The binder covers a largely helical surface of an imelysin-like domain-containing protein from Saccharospirillum, where arginines border a stretch of nonpolar side chains. It is a 94-residue minibinder that lays a four-stranded sheet across this surface.

Target sequence: MLQRLFRIATSVLVALLLSGCERSAEALLDDYVTRVGRVLDAEPPAQQAMALPVYPRPRELLQSPQDIRLDLLDAWALRGCEVFVLIGERNSILGKLADPVIRLDYERRLLELLPACLNSDIELGDELRTELDNALAQKRATFHQHLWNATLANPDYSGYWTDGSTAIKPNDDIDAAGYATSQQALADLVANPMQSTQDDWLNVLQQTTQYPMGGHSLQSMRLAIQTLQQAEAMLNEAAADKRLCPMGPAMKEFGYARNVMANVFVGEVQPWLGEVDRRFLAGFNTLQALTDALGELSVGLTDYQQALDILHDDFRTVIRAQVQAWQSLIEACGGEVRR

Starting binder: SDLFDFTDELFDAIIEKHEDNETLVDSVRKAREKFEEFREENDDDSDLFLFDFENDDGDVEIYLYGNRDGDDLLVAAKIFDDEEGISHVQLDRS

Computed backbone of the complex, before any changes:
Amino acid sequence: MLQRLFRIATSVLVALLLSGCERSAEALLDDYVTRVGRVLDAEPPAQQAMALPVYPRPRELLQSPQDIRLDLLDAWALRGCEVFVLIGERNSILGKLADPVIRLDYERRLLELLPACLNSDIELGDELRTELDNALAQKRATFHQHLWNATLANPDYSGYWTDGSTAIKPNDDIDAAGYATSQQALADLVANPMQSTQDDWLNVLQQTTQYPMGGHSLQSMRLAIQTLQQAEAMLNEAAADKRLCPMGPAMKEFGYARNVMANVFVGEVQPWLGEVDRRFLAGFNTLQALTDALGELSVGLTDYQQALDILHDDFRTVIRAQVQAWQSLIEACGGEVRR
Amino acid sequence: SDLFDFTDELFDAIIEKHEDNETLVDSVRKAREKFEEFREENDDDSDLFLFDFENDDGDVEIYLYGNRDGDDLLVAAKIFDDEEGISHVQLDRS
Repeated sequence: MLQRLFRIATSVLVALLLSGCERSAEALLDDYVTRVGRVLDAEPPAQQAMALPVYPRPRELLQSPQDIRLDLLDAWALRGCEVFVLIGERNSILGKLADPVIRLDYERRLLELLPACLNSDIELGDELRTELDNALAQKRATFHQHLWNATLANPDYSGYWTDGSTAIKPNDDIDAAGYATSQQALADLVANPMQSTQDDWLNVLQQTTQYPMGGHSLQSMRLAIQTLQQAEAMLNEAAADKRLCPMGPAMKEFGYARNVMANVFVGEVQPWLGEVDRRFLAGFNTLQALTDALGELSVGLTDYQQALDILHDDFRTVIRAQVQAWQSLIEACGGEVRR
Repeated sequence: SDLFDFTDELFDAIIEKHEDNETLVDSVRKAREKFEEFREENDDDSDLFLFDFENDDGDVEIYLYGNRDGDDLLVAAKIFDDEEGISHVQLDRS
């Protein structure tokens, strides 16, 4: 029995090393659950079905900012200011179906150029100056709605969470992905939107769509929860019935269980769980920064953020429970465990 | 024992990896003190241990694993930090 199990374990390890560059997370976790079942002489329970949080449809999140047209204010009086050219080009810039990023940049430039004009030595009548001051105040009050439409209500952002359809691979080129860079850059732009350009926004959103690591991290956390719960159930049952020490002394199979814990759970699964957590937090922390910056507009994402937070807590809880299940198994057969 | 002595190197490795995080380093030092109490309460010739620690605020948790298989030693830490997330540190000696 021991030599046969050792040969099987050695052959599987060699095969995994030979194909390790292409191994999926599903294959890793299935191997782990299978090995736990074999050393405990137990059948893995069925996986629990689990729905992932769903990002609200961008169309349901869109704001409709009041459209204050400065060309309606007789913009000719602003001739001699750069803002006059911007207002004159409005219909060409925005077109009929303005992209939210293009609209954001138009409004940003207006908020920069109109005050610069009003603070110059331009001659305006008192009535027109009052009308422009009021329009400027209304534009400032609606700017955060344009920022919302360009970011959290933009399909290019929601894709970060919805488009990743596979679990994160173990031991691959993890740092080759631009997900952390794209999410940090997005947070930086939202923190200082008046200091950004249209190209900055377009580049960051393009990077966000290239690296949908939010979705990959959600798939990974679900996979981890579903599979670790299978192993946890087998480990806890075996601890409770003293399966590896039914006569008091530990059986040889206790040594095999320690090898699964050391070589598979500790050596392969745990590093992957840490990477999943890190990749999830990169996106989740950016989402928190965006919703903090956008205040009351972010109410449409409150349930989604809470669902992500609950999923992440469940993910950490099952990891903790897995460690505790191994502790229970080892302690049941006389191993040393901290109380 | 060789396993418990090797765990001292693990604590050093964790501190080196996280040296810029003073809260985590302080928690690791406290975990090390509690681990010494654990050593005194348990068989020094043990070839397997599990140990866990939570700091006073509950924002750092540290899970240690130690295993000796003949001449092969493995010690590992899984660290939960509310701010930095989950990390893993492992030392092997054959």

All structures and effects here come from a structure prediction model, so real binding may differ. Each variant is made from and compared with the reference, the best design so far.

## Variant 1

Problem: Binder F35, in helix 2, has no stable target contact, while L74, in strand 3, rests against target A262. Is the effect of F35→L with L74→K on predicted affinity positive, negative, or null?

Solution: Strongly positive, and this becomes the reference. L35 still lacks a stable contact, and K74 still meets A262. Elsewhere, the backbones of binder D52 and D81 gain hydrogen bonds to target R338 and R316, respectively. The binder may settle differently, but neither replacement can be credited alone.

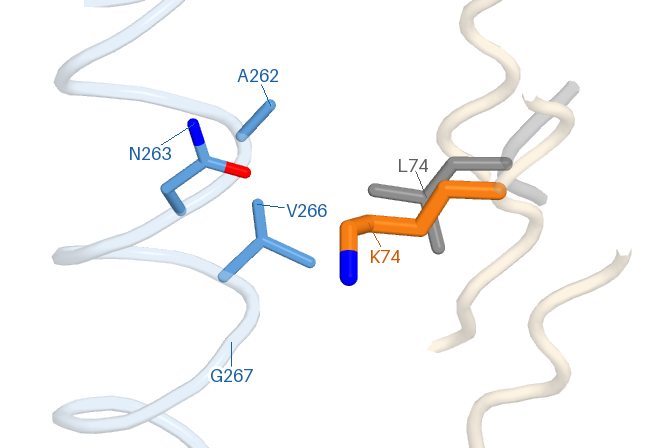
L74→K near target A262, N263 and V266, with the old side chain gray, the new one orange and target residues blue. Throughout, dashed lines are the polar contacts of just the one model drawn; the text follows the consensus of the predictions, so the two can differ.

## Variant 2

Problem: The backbone of binder D81, in strand 3, hydrogen-bonds to target R316. Should I prioritize D81→R when choosing binders to make?

Solution: No; predicted binding falls sharply. The model cannot place the binder reliably. A positive charge near R316 may be repelled.

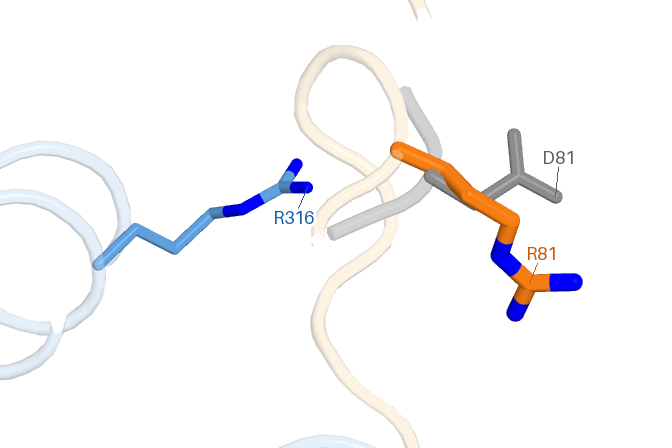
D81→R beside target R316.

## Variant 3

Problem: Binder D43, in a loop, grazes target E336, and Y65, in strand 2, covers target M261, A262 and V266. Is binding better after D43→A with Y65→K, or not?

Solution: It is predicted to be much worse. No dependable arrangement emerges. Lysine plausibly suits that nonpolar patch poorly, though D43→A may contribute.

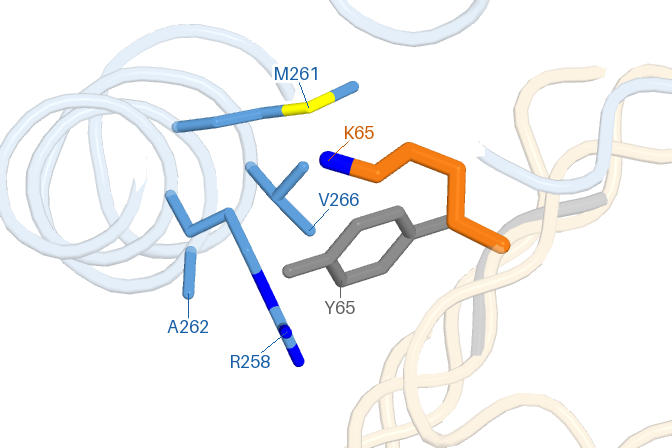
Y65→K among target R258, M261, A262 and V266.

## Variant 4

Problem: Binder F38, in helix 2, leans on target R338, and F80, in strand 3, on target I319 and R320. Explain what F38→Q with F80→V does to binding.

Solution: The pair greatly impairs modelled binding. The binder's position becomes uncertain. Removing both aromatic rings probably costs packing, though their shares cannot be separated.

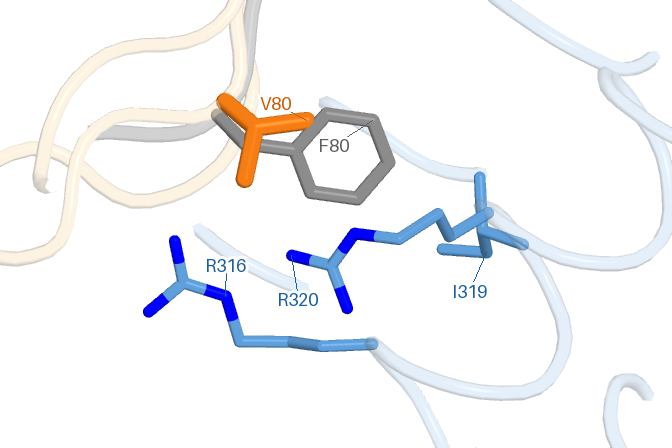
F80→V near target R316, I319 and R320.

## Variant 5

Problem: Binder F80 lies against target I319 and R320. Should I expect F80→W alone to boost binding?

Solution: No, expect a steep decline. The model finds no convincing fit. Tryptophan is also aromatic, so this site seems sensitive to size and shape.

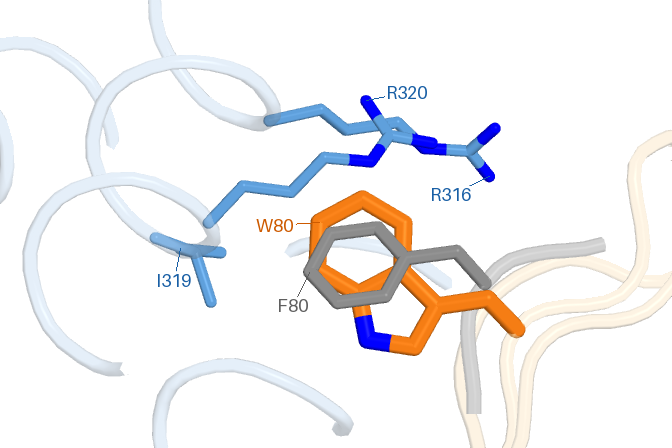
F80→W beside target R316, I319 and R320.

## Variant 6

Problem: Binder D81 meets target R316 through its backbone. Could you say whether the binder attaches better after D81→W?

Solution: No, it is predicted to attach far less well. Its placement is unresolved. Arginine and tryptophan both fare badly here, suggesting that aspartate's charge or small size matters; a backbone bond alone does not explain this.

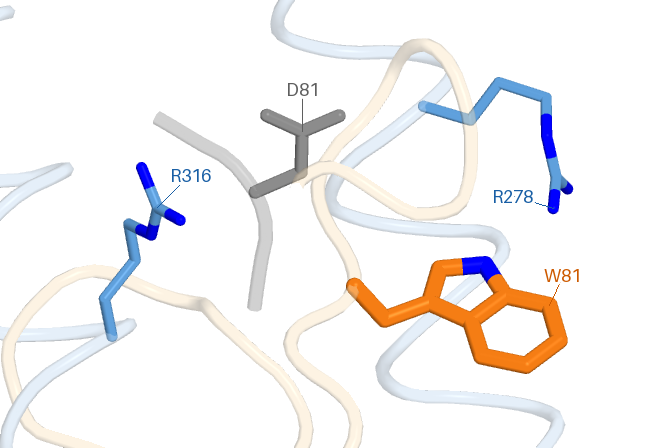
D81→W with target R278 and R316.

## Variant 7

Problem: Binder L50, in strand 1, nestles against target Q327, I330 and V337, and its backbone pairs with that of target E336 and R338. Is the effect of L50→Q on computed affinity positive, negative, or null?

Solution: Strongly negative. No trustworthy complex results. Glutamine may disturb this strand's packing, although polarity need not be the cause.

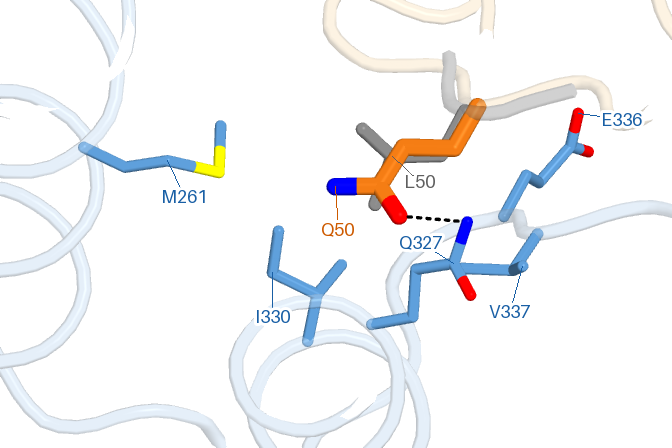
L50→Q among target M261, Q327, I330 and V337.

## Variant 8

Problem: Binder Y65 covers target M261, A262 and V266. Binder I86, in strand 4, touches target D277 and R316, and its backbone hydrogen-bonds to D277. Should I prioritize Y65→L with I86→R?

Solution: No, deprioritize it; predicted binding drops greatly. The model leaves the docking uncertain. Leucine may underfill the ring's site, or arginine may be repelled by R316.

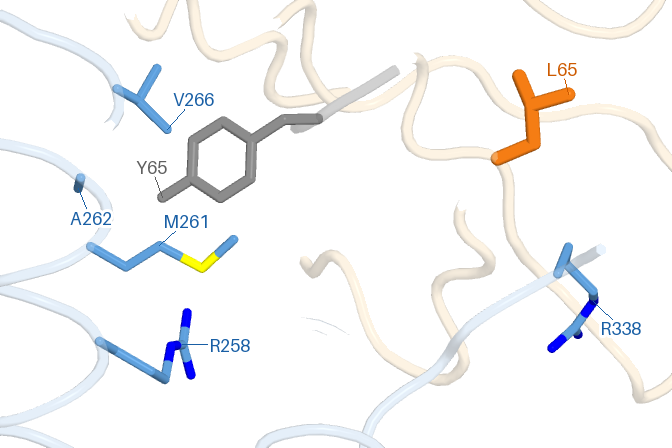
Y65→L near target M261, A262 and V266.

## Variant 9

Problem: Binder F38 rests on target R338. Is binding better after F38→W, or not?

Solution: Better, the model predicts, and this becomes the reference. W38 reaches target E336 as well as R338, so the larger ring probably covers this loop more fully. Binder D81 loses its hydrogen bond to target R316, which therefore appears dispensable.

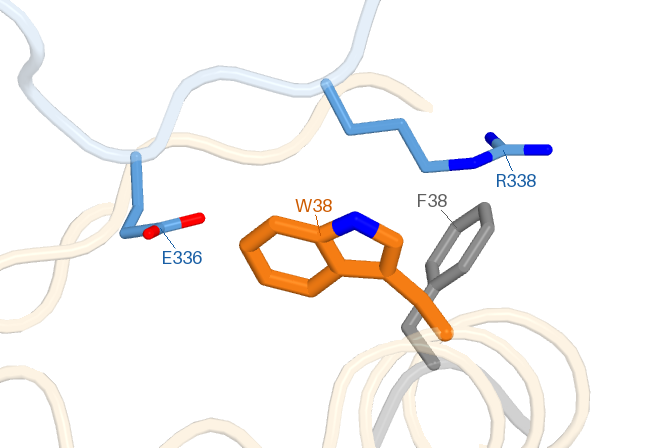
F38→W beside target E336 and R338.

## Variant 10

Problem: Binder K34, in helix 2, has no lasting target contact, while K78, in strand 3, touches target Q270 and hydrogen-bonds to its side chain and backbone. Explain what K34→E with K78→L does to binding.

Solution: The pair enhances predicted binding, and both replacements enter the reference. E34 forms a salt bridge with target R338. L78 stays against Q270 without the hydrogen bonds, and binder I86 gains contact with target G274. The charge pairing, the nonpolar packing, or both may be responsible.

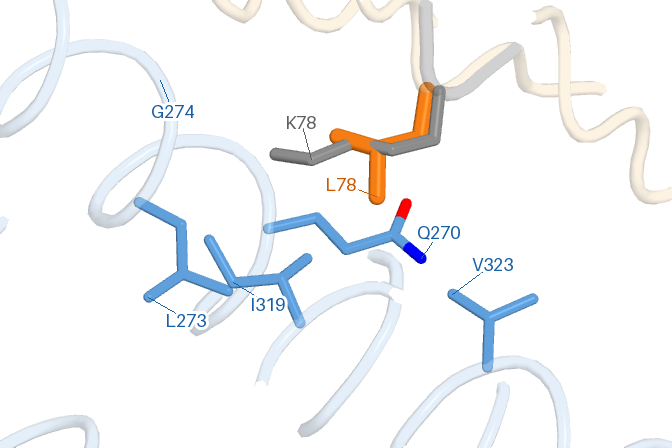
K78→L among target Q270, L273, G274 and I319.

## Variant 11

Problem: Binder F80 now contacts target R316, I319 and R320, and binder I86 contacts target G274, D277 and R316. Should I expect F80→D with I86→K to boost binding?

Solution: No, expect a large decline. The binder docks differently. K86 forms salt bridges with target D309 and D313 and a hydrogen bond with target H312, while D80 sits near the similarly charged D313. The new bonds apparently cannot offset this repulsion and the lost nonpolar packing.

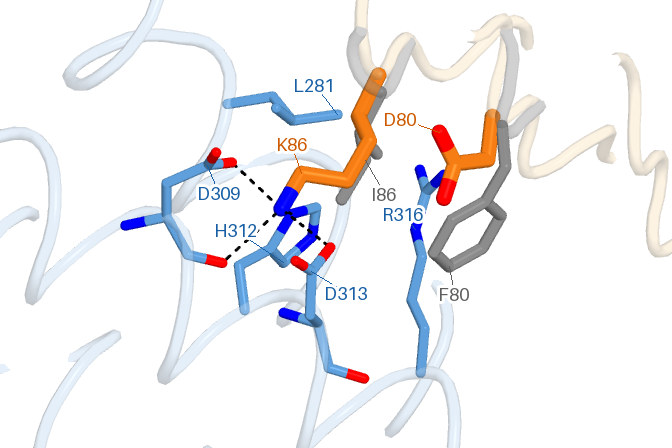
I86→K and F80→D with target D309, H312, D313 and R316.

## Variant 12

Problem: In strand 1, binder L50 touches target M261, Q327, I330 and V337, while binder D52 hydrogen-bonds to target Q327 and R338 and touches R339. Could you say whether the binder attaches better after L50→E with D52→E?

Solution: No, it is predicted to attach about as before, so the reference stays. Both positions keep their backbone bonds to the target's terminal loop. E50 retains most of the packing and hydrogen-bonds to Q327's backbone, while E52 loses the bond to Q327. The contacts do not explain why this pair is tolerated when L50→Q is not.

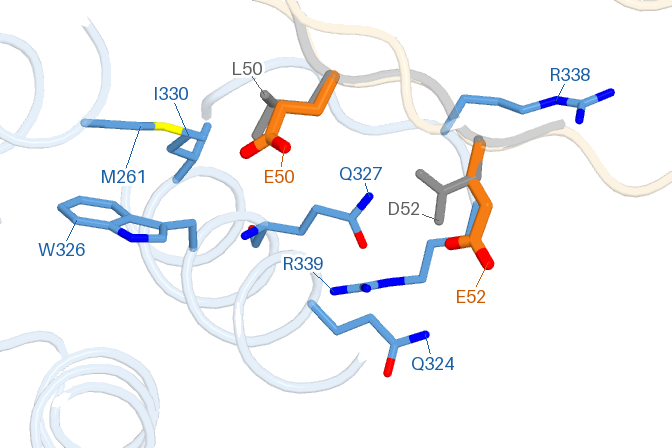
L50→E and D52→E near target Q327, I330, R338 and R339.

## Variant 13

Problem: Binder Y65 sits on target M261, A262 and V266. Is the effect of Y65→F on predicted affinity positive, negative, or null?

Solution: Essentially null, and the reference stays. F65 keeps M261 and V266, trading A262 for target F265 and V323, while several other contacts shift. The ring seems to matter more than its hydroxyl.

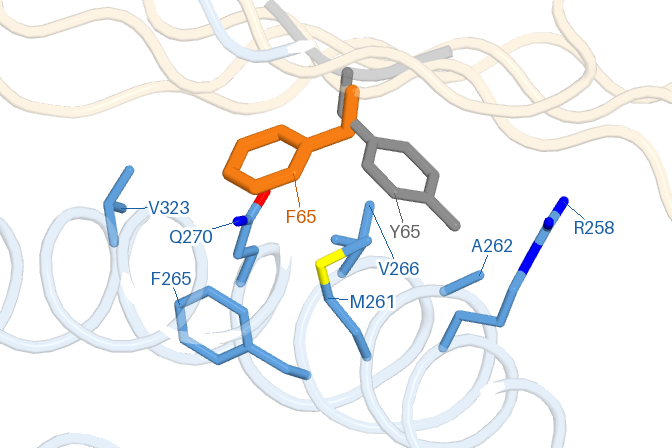
Y65→F among target M261, F265, V266 and V323.

## Variant 14

Problem: Binder W38 lies against target E336 and R338, and binder N42, in a loop, brushes E336. Should I prioritize W38→F with N42→D?

Solution: There is no particular reason to; predicted binding is about unchanged, and the reference stays. F38 touches only R338, which D42 grazes. Binder E34 loses its salt bridge, while binder D52 gains one with target R339, perhaps compensating for the smaller ring.

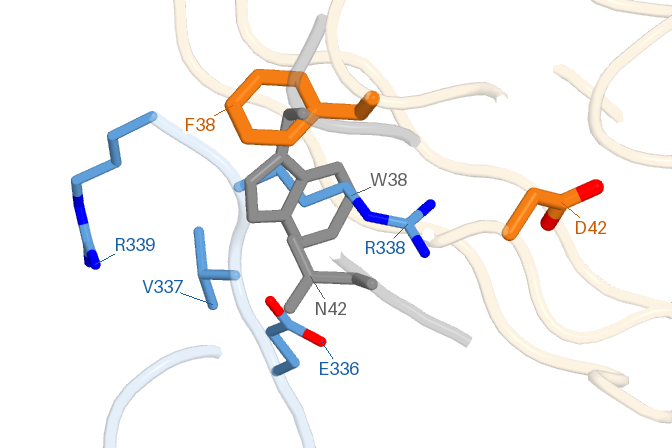
W38→F and N42→D near target E336, R338 and R339.

## What the target wants

The best design carries K34→E, F35→L, F38→W, L74→K and K78→L, and is predicted to bind far better than the start.

Final binder: SDLFDFTDELFDAIIEKHEDNETLVDSVRKAREELEEWREENDDDSDLFLFDFENDDGDVEIYLYGNRDGDDLKVAALIFDDEEGISHVQLDRS

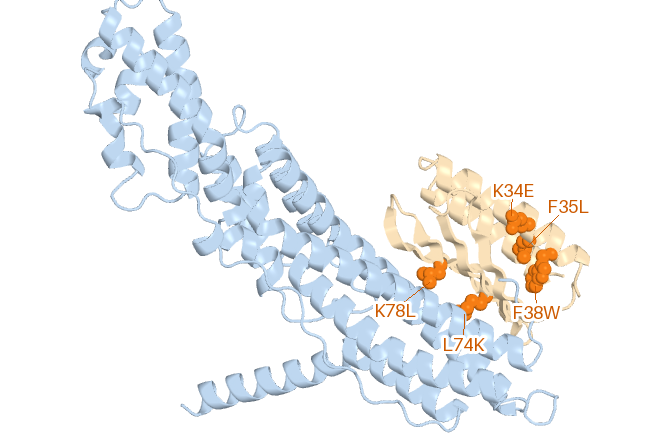
The final complex, with the target pale blue, the binder pale orange and side chains that differ from the start as orange spheres.

The predictions favor a largely nonpolar sheet face against the target's helices: tyrosine or phenylalanine at binder position 65 over target M261 and V266, phenylalanine at 80 against target I319, and isoleucine at 86 beside target D277. They also favor holding the target's terminal loop through the backbones of binder L50 and D52, with an aromatic ring at 38, preferably tryptophan, on target R338. Binder E34 with L78, and L35 with K74, are supported only as pairs.

The predictions favor keeping binder D81 over arginine or tryptophan, and avoiding tryptophan at 80 and glutamine at 50. Less certainly, since these replacements come in pairs, they argue against removing the rings at 38, 65 or 80, or placing a positive charge at 86.